# Side-chain replacements in an antibody Fv modelled against a CHAD domain-containing protein

The target was a CHAD domain-containing protein from Paraburkholderia.

Target sequence: MNHADQAARDLVHIRSMILQLEHLLHDDDTGEASPVTSPDYWRSRITVLLATNLPPALETKARVLLARLDTLSAASHSRTQQHPH

Starting Fv, numbered sequentially along each chain: VH: EVQLLESGGGLVQPGGSLRLSCAASGFTVSSPIMTWVRQAPGKGLEWVSSILVGDDSTYYADSVKGRFTISRDNSKNTLYLQMNSLRAEDTAVYYCAKYRVTGGSGLAIDLWGRGTLVTVSS VL: DIQMTQSPSSLSASVGDRVTITCRASQSIGSGLNWYQQKPGKAPKLLIYAASSLQSGVPSRFSGSGSGTDFTLTISSLQPEDFATYYCQQYYSLPFTFGQGTKLEIK

Predicted complex (target, then binder):
Amino acid sequence: MNHADQAARDLVHIRSMILQLEHLLHDDDTGEASPVTSPDYWRSRITVLLATNLPPALETKARVLLARLDTLSAASHSRTQQHPH
Amino acid sequence: EVQLLESGGGLVQPGGSLRLSCAASGFTVSSPIMTWVRQAPGKGLEWVSSILVGDDSTYYADSVKGRFTISRDNSKNTLYLQMNSLRAEDTAVYYCAKYRVTGGSGLAIDLWGRGTLVTVSS
Amino acid sequence: DIQMTQSPSSLSASVGDRVTITCRASQSIGSGLNWYQQKPGKAPKLLIYAASSLQSGVPSRFSGSGSGTDFTLTISSLQPEDFATYYCQQYYSLPFTFGQGTKLEIK
């Protein structure tokens, strides 16, 4: 399996995990102890893939996912600040 | 305080093997992107390898791919670099380092260990 | 591989001087550049990330600029502790290549 095929599979998996994270934050039960519930963890996964010289189509998909993670990061910080307990 | 401390360097013959260790304190190696960077005597810095926390995805410079293996042991809070088939050009100070993900698609090393010297000499 | 070329290779300056170090990439790297400081016998230290963002705890006399292929590190008023070797690094594409370094010496 070549590098581009592996990167495409990685991005599909990352997208699936971001969708799950979006649903978890929406449901109020956050379980904040795990790295995989952090948008920064998934940003790091995508950032390293981008550094592997992705084909343009995969680069575009990766950057769309980064934008989604930026939205999640803003929402997560707002919820944390609004619940001081 | 947050620290990284490398060990395991030494003198080894070409074709030999060596295992470097990097003990983390003040944080866990399971949290960030962990990396090895090396510096040959009197020369510049060279990125060697990184391991991504979570699924343990690994990445290597072409100069070491197939010969070096990065790994970690979360129970010991320690990062490793297994170096096989060593060559004279692998002679360097090896730094353990922690990447921080910056905004957007950025990566930067924000914490370095003190380094451990590996000498490959025939 | 993306080659990173620093200029000058070395320079001498006095405390209080304004110092400029440049870094050129062999192809566009956007803002994908970091600057590090290394003193003799010590590990490098991050100064600037994403071409122009100041790392926490780094004095404001350090600044970075540029995008694409041409980047600059500036020290607005040189202090005694700033005498070191400075490295740029691109993180746009593997391998994450460093510049060859710029040695800044006291005059």

All structures and binding outcomes were computed, and none was measured.

## Heavy S57->I

The predicted effect of heavy S57->I on binding was negligible. The starting design had no reliable placement on the target. In the variant, the CDR-H2 isoleucine lay against target R45, but this contact brought no clear advantage, and the starting design remained the incumbent.

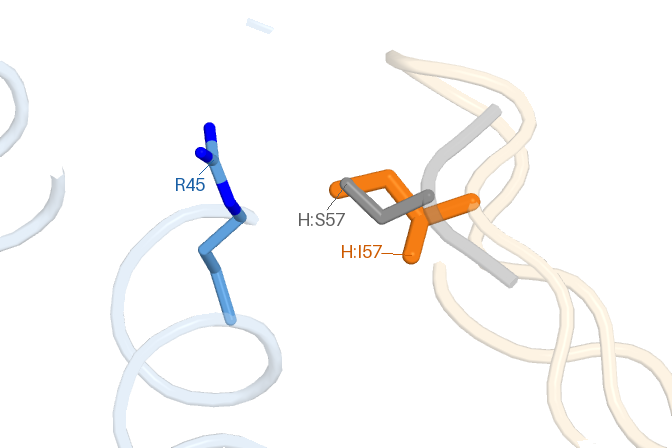
Heavy S57->I beside target R45, with the old side chain in gray, the new one in orange and the target in blue. Each close-up shows one of several predicted models, with close polar atoms joined by dashes; the text follows the consensus of the predictions, so the two can differ.

## Heavy G54->F

In predicted binding, the heavy G54->F variant was improved, and it became the incumbent. Glycine offered no side chain at this CDR-H2 position, whereas phenylalanine rested against target Y41. The added nonpolar surface probably gave the previously unsettled Fv an anchor.

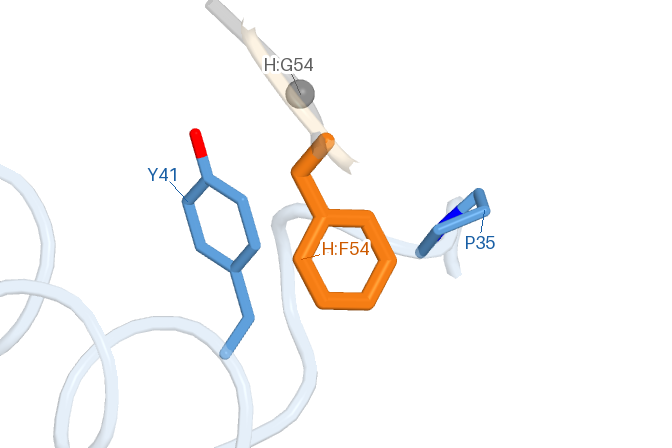
Heavy G54->F with target P35 and Y41.

## Heavy V101->S, light Y92->I and light L94->T

Heavy V101->S with light Y92->I and L94->T gave what was likely a far poorer binder than the incumbent, with no dependable placement. Heavy V101 in CDR-H3 had lain against target R43 and S44, and serine may have been too small and polar to substitute. In CDR-L3, light Y92 had only grazed the target, while light L94 had formed a backbone-to-backbone hydrogen bond with target A51. The three effects could not be separated.

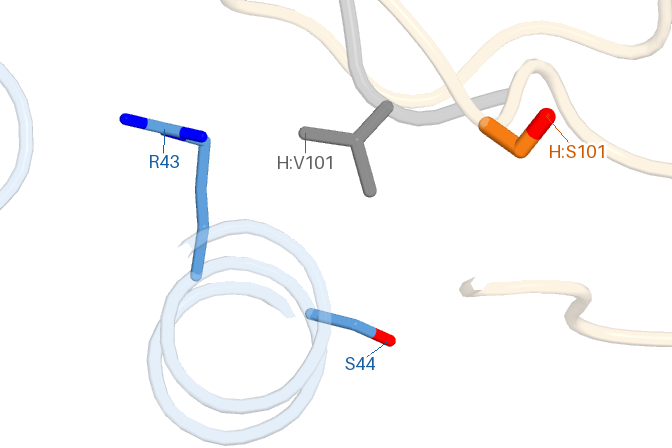
Heavy V101->S, superimposed on the incumbent's pose, with target R43 and S44.

## Heavy D55->F, light Y91->V and light Y92->F

With heavy D55->F, light Y91->V and light Y92->F, the modelled grip was about as tight as before, and the incumbent stood. Heavy D55 had lacked a steady partner, whereas phenylalanine reached target D10, V48 and L49. Light V91 lost a faint contact with target A51, and light F92 remained peripheral. Heavy V101 exchanged target R43 for T47, and heavy S105 lost its hydrogen bond to target R63, so gains and losses may have cancelled.

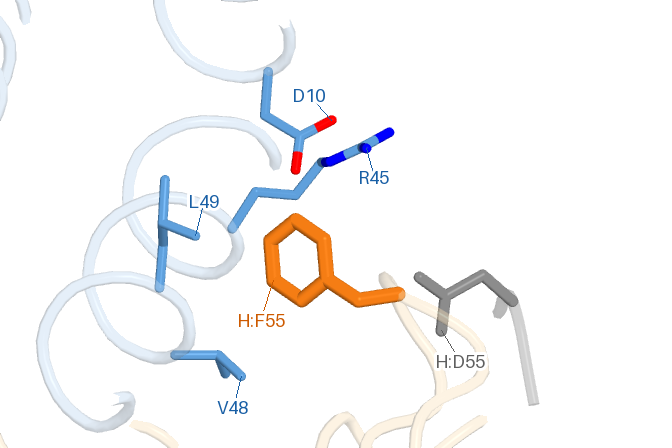
Heavy D55->F with target D10, R45, V48 and L49, the old binder superimposed on the new pose.

## Heavy L107->N, light Y92->W and light S93->I

The computed effect of heavy L107->N with light Y92->W and S93->I was strongly unfavorable, and the placement became uncertain. Heavy L107 in CDR-H3 had rested on target T47, a nonpolar contact that asparagine would reproduce poorly. Both light-chain residues had only brushed the target, light S93 at A51 and N53, so their bulkier successors may also have crowded that edge.

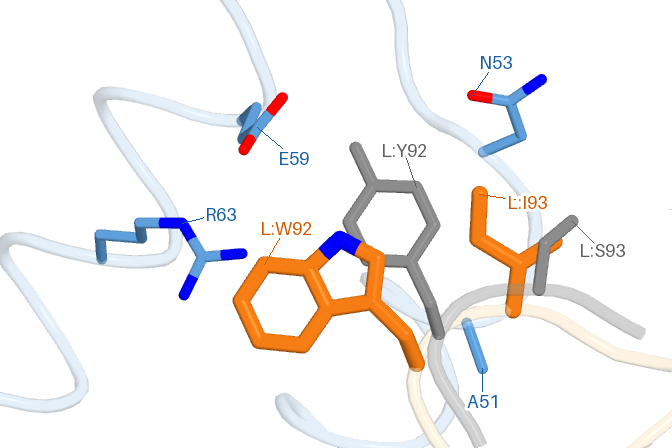
Light Y92->W and S93->I with target A51, N53, E59 and R63.

## Heavy P32->M, heavy F54->Q and light L94->Y

Predicted binding was severely impaired by heavy P32->M, heavy F54->Q and light L94->Y, and no clear binding mode survived. Glutamine removed the ring that had met target Y41, a plausible cause given the earlier gain there. However, heavy P32 in CDR-H1, marginally in contact with target S44, and light L94, bonded through its backbone to target A51, changed too.

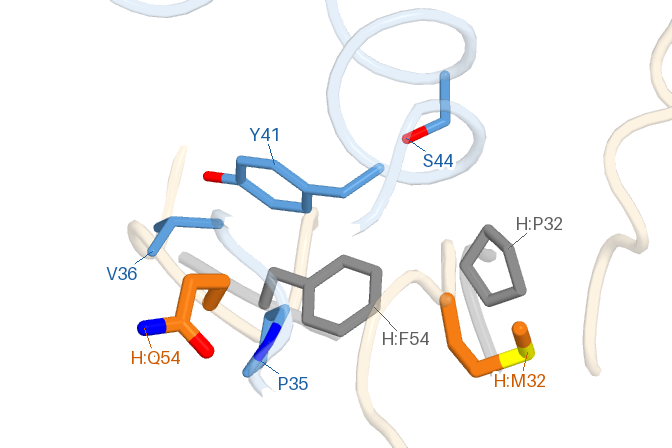
Heavy F54->Q and P32->M with target P35, V36, Y41 and S44.

## Heavy P32->Y, I33->L and L52->E

The Fv carrying heavy P32->Y, I33->L and L52->E was expected to bind far more poorly than the incumbent and could not be placed reliably. Heavy P32 had been marginal, but heavy I33 and L52 had both pressed against target V48. Glutamate beside that valine would put a charge on a nonpolar patch, which seemed the likeliest difficulty.

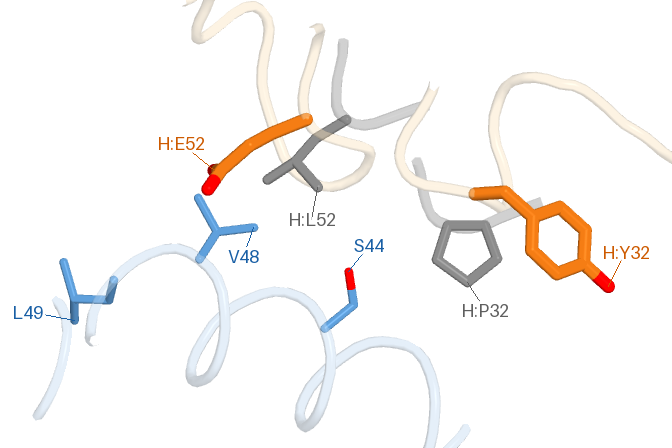
Heavy L52->E and P32->Y, superimposed on the incumbent's pose, with target S44, V48 and L49.

## Heavy D55->E, G104->Q and L107->T, with light S93->V

After heavy D55->E, G104->Q and L107->T and light S93->V, the predicted grip was much looser and the pose unresolved. Heavy G104 had skimmed target R43, T47, L66 and D70, where a side chain might not fit, and threonine shortened the residue that had covered target T47. Heavy D55 and light S93 had made little or no contact.

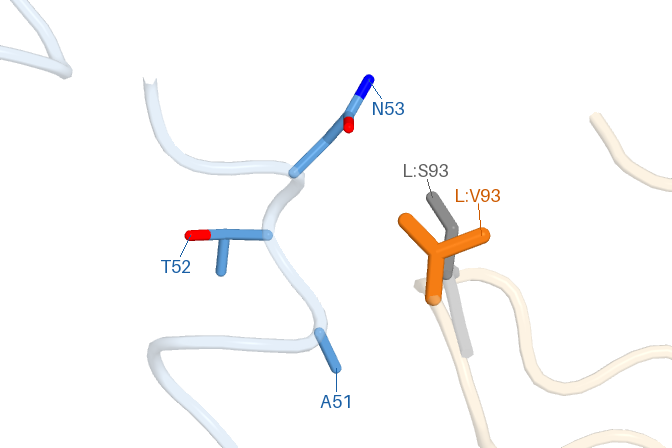
Light S93->V with target A51, T52 and N53.

## Heavy I33->V, heavy L107->H and light S93->A

Heavy I33->V, heavy L107->H and light S93->A had a markedly unfavorable predicted effect, leaving no settled pose. Valine trimmed the side chain that had met target V48, histidine replaced the leucine on target T47, and alanine removed a peripheral hydroxyl. Weakened nonpolar contact along the target helix was a reasonable, though unisolated, explanation.

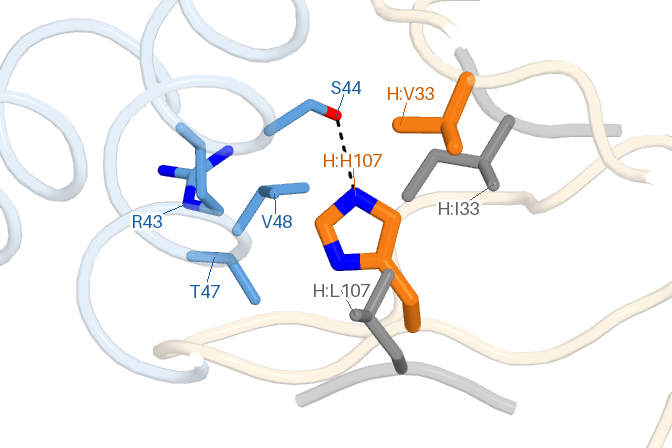
Heavy L107->H and I33->V with target R43, S44, T47 and V48.

## Heavy L52->F, heavy S57->I and light Y92->K

Modelled binding improved with heavy L52->F, heavy S57->I and light Y92->K, and all three were carried forward. Where heavy L52 had met only target V48, phenylalanine spanned Y41, S44, R45 and V48, and heavy I57 again reached R45. The pose shifted, bringing heavy P32 onto target Y41, heavy I33 onto S44 and heavy F54 onto V36.

The gain came although light K92 sat near the like charge of target R63 and heavy S105 lost its hydrogen bond to that arginine. Since heavy S57->I alone had made little difference in the starting design, the broad ring of heavy F52 was the most plausible contributor.

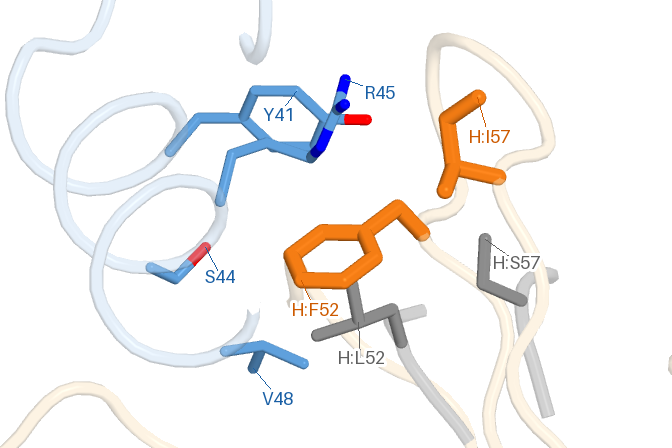
Heavy L52->F and S57->I with target Y41, S44, R45 and V48.

## Heavy P32->A, F52->L, Y59->E and L107->M

Heavy P32->A, F52->L, Y59->E and L107->M yielded a likely much poorer binder whose position was indeterminate. Reverting heavy F52 gave up its broad ring, while glutamate put a charge where heavy Y59 had covered target V48 and T52. The residues meeting target Y41 (heavy P32) and T47 (heavy L107) also changed, so the loss may have been cumulative.

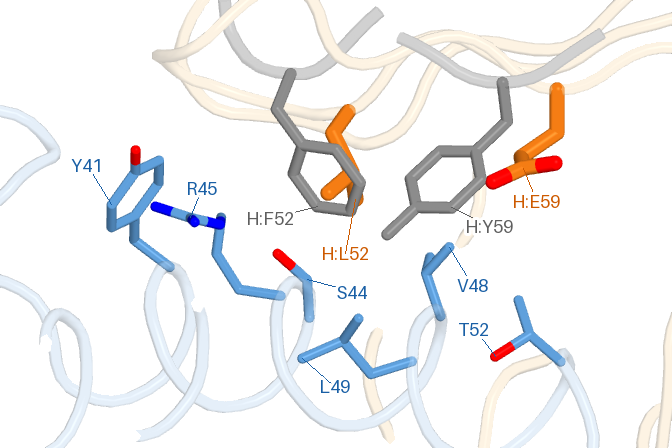
Heavy F52->L and Y59->E with target Y41, S44, R45, V48, L49 and T52.

## Heavy V29->N, heavy F54->L and light S93->T

The predicted grip of the variant with heavy V29->N, heavy F54->L and light S93->T was essentially unchanged, and it was not adopted. Leucine preserved the contacts of heavy F54 with target P35, V36 and Y41, including the backbone hydrogen bond to Y41. This suggested that nonpolar bulk mattered more there than aromaticity. Heavy N29 gave up a contact with target P35, and light T93 a hydrogen bond to target N53, without evident net cost.

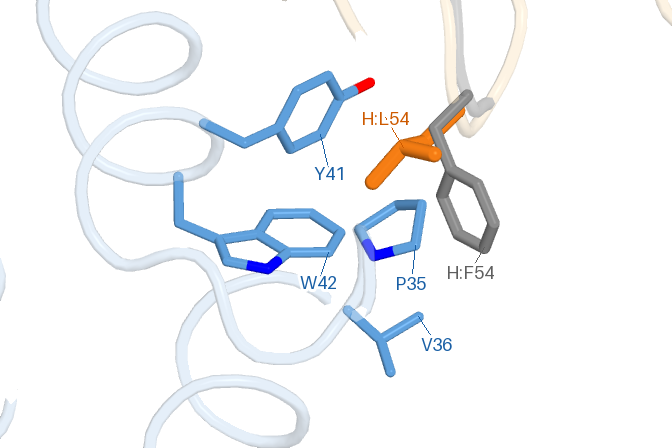
Heavy F54->L with target P35, V36, Y41 and W42.

## Heavy Y59->G, V101->P and G104->K

The computed effect of heavy Y59->G, V101->P and G104->K was strongly adverse, and the pose was no longer trustworthy. Glycine removed the ring lying on target V48 and T52. Proline may have distorted CDR-H3 where heavy V101 had met target D40, and lysine introduced bulk and positive charge where the backbone of heavy G104 had bonded to target R43.

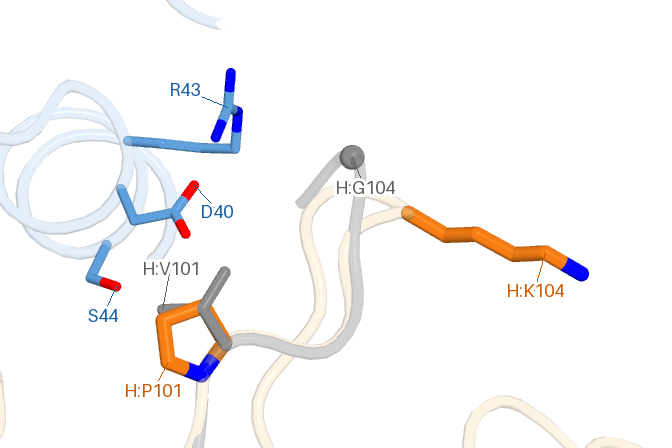
Heavy V101->P and G104->K with target D40, R43 and S44.

## Heavy P32->Y, I33->F and G103->Y, with light G30->S

Predicted binding was improved by heavy P32->Y, I33->F and G103->Y with light G30->S, and this variant became the incumbent. Heavy F33 lay against target V48, whereas isoleucine had met S44, which heavy L107 now reached. Heavy Y32 touched target Y41 more lightly than proline had, and neither heavy Y103 nor light S30 found a steady partner. Heavy Y59 lost target T52, and heavy S105 lost T47.

Better coverage of target V48 may have helped, but the contacts did not clearly explain the gain. Heavy Y32, earlier part of an unfavorable combination, was evidently tolerated here.

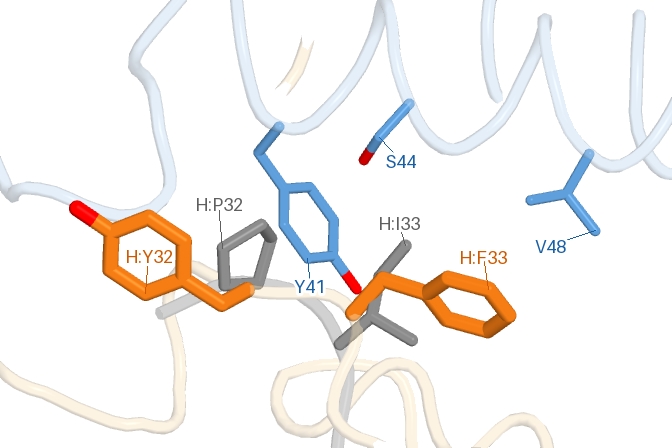
Heavy I33->F and P32->Y with target Y41, S44 and V48.

## Heavy S31->N, heavy G106->T and light Q55->E

Heavy S31->N, heavy G106->T and light Q55->E produced a likely better binder, and all were retained. Heavy S31 had grazed target P35 and Y41, whereas the longer asparagine formed a hydrogen bond with T37. Heavy T106 lost a faint contact with target T47, and light position 55 stayed clear of the target.

Heavy F52 gained a backbone hydrogen bond to target Y41, heavy F54 reached T37 and heavy Y103 reached R43, while heavy L107 left S44. The new bond to target T37 may have settled the neighboring loops, although no variant tested it alone.

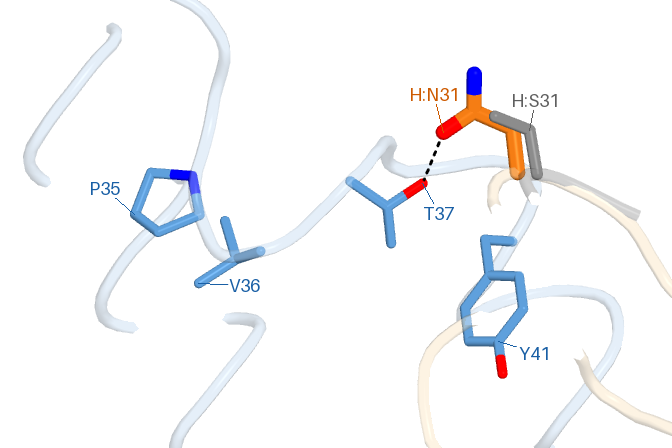
Heavy S31->N with target P35, V36, T37 and Y41.

## The resulting design and the target's preferences

This last incumbent was the best design overall, with a confidently modelled interface and far better predicted binding than the start.

Final Fv: VH: EVQLLESGGGLVQPGGSLRLSCAASGFTVSNYFMTWVRQAPGKGLEWVSSIFVFDDITYYADSVKGRFTISRDNSKNTLYLQMNSLRAEDTAVYYCAKYRVTYGSTLAIDLWGRGTLVTVSS VL: DIQMTQSPSSLSASVGDRVTITCRASQSISSGLNWYQQKPGKAPKLLIYAASSLESGVPSRFSGSGSGTDFTLTISSLQPEDFATYYCQQYKSLPFTFGQGTKLEIK

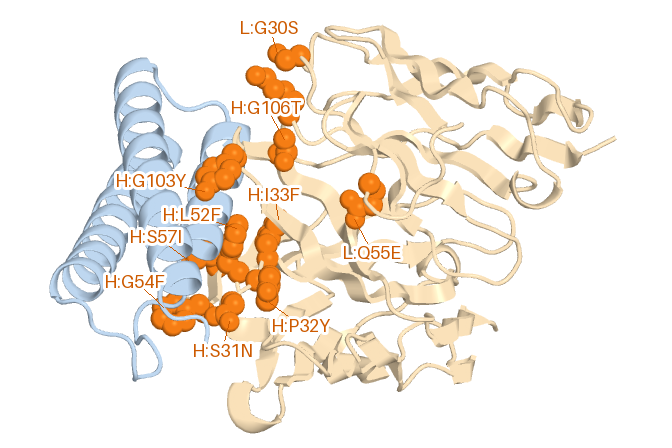
The final complex, with the target in pale blue, the binder in pale orange and side chains differing from the start as orange spheres.

The predictions favored a CDR-H2 built around target Y41: a large nonpolar residue at heavy 54, phenylalanine or leucine, against the P35 to W42 stretch, and phenylalanine at heavy 52 along the helix from Y41 to V48. Heavy F33 and Y59 also covered target V48, and heavy I57 met R45. Polar groups suited specific partners. Heavy N31 bonded to target T37, and heavy D55, initially without a partner, ultimately formed a salt bridge with target R45 and hydrogen bonds with H13 and Y41.

In CDR-H3, the models favored keeping heavy V101 against target D40, R43 and S44, heavy L107 beside S105 on T47, and glycine at heavy 104, while heavy Y103 reached target R43, D70 and S73. The light chain met target A51 through light F96 and the backbone of light L94.

The predictions disfavored charge facing target V48, a polar residue at heavy 54, and replacement of heavy V101, G104 or L107 or light L94. Each of these was tried only alongside other replacements, so they stood as cautions rather than isolated effects.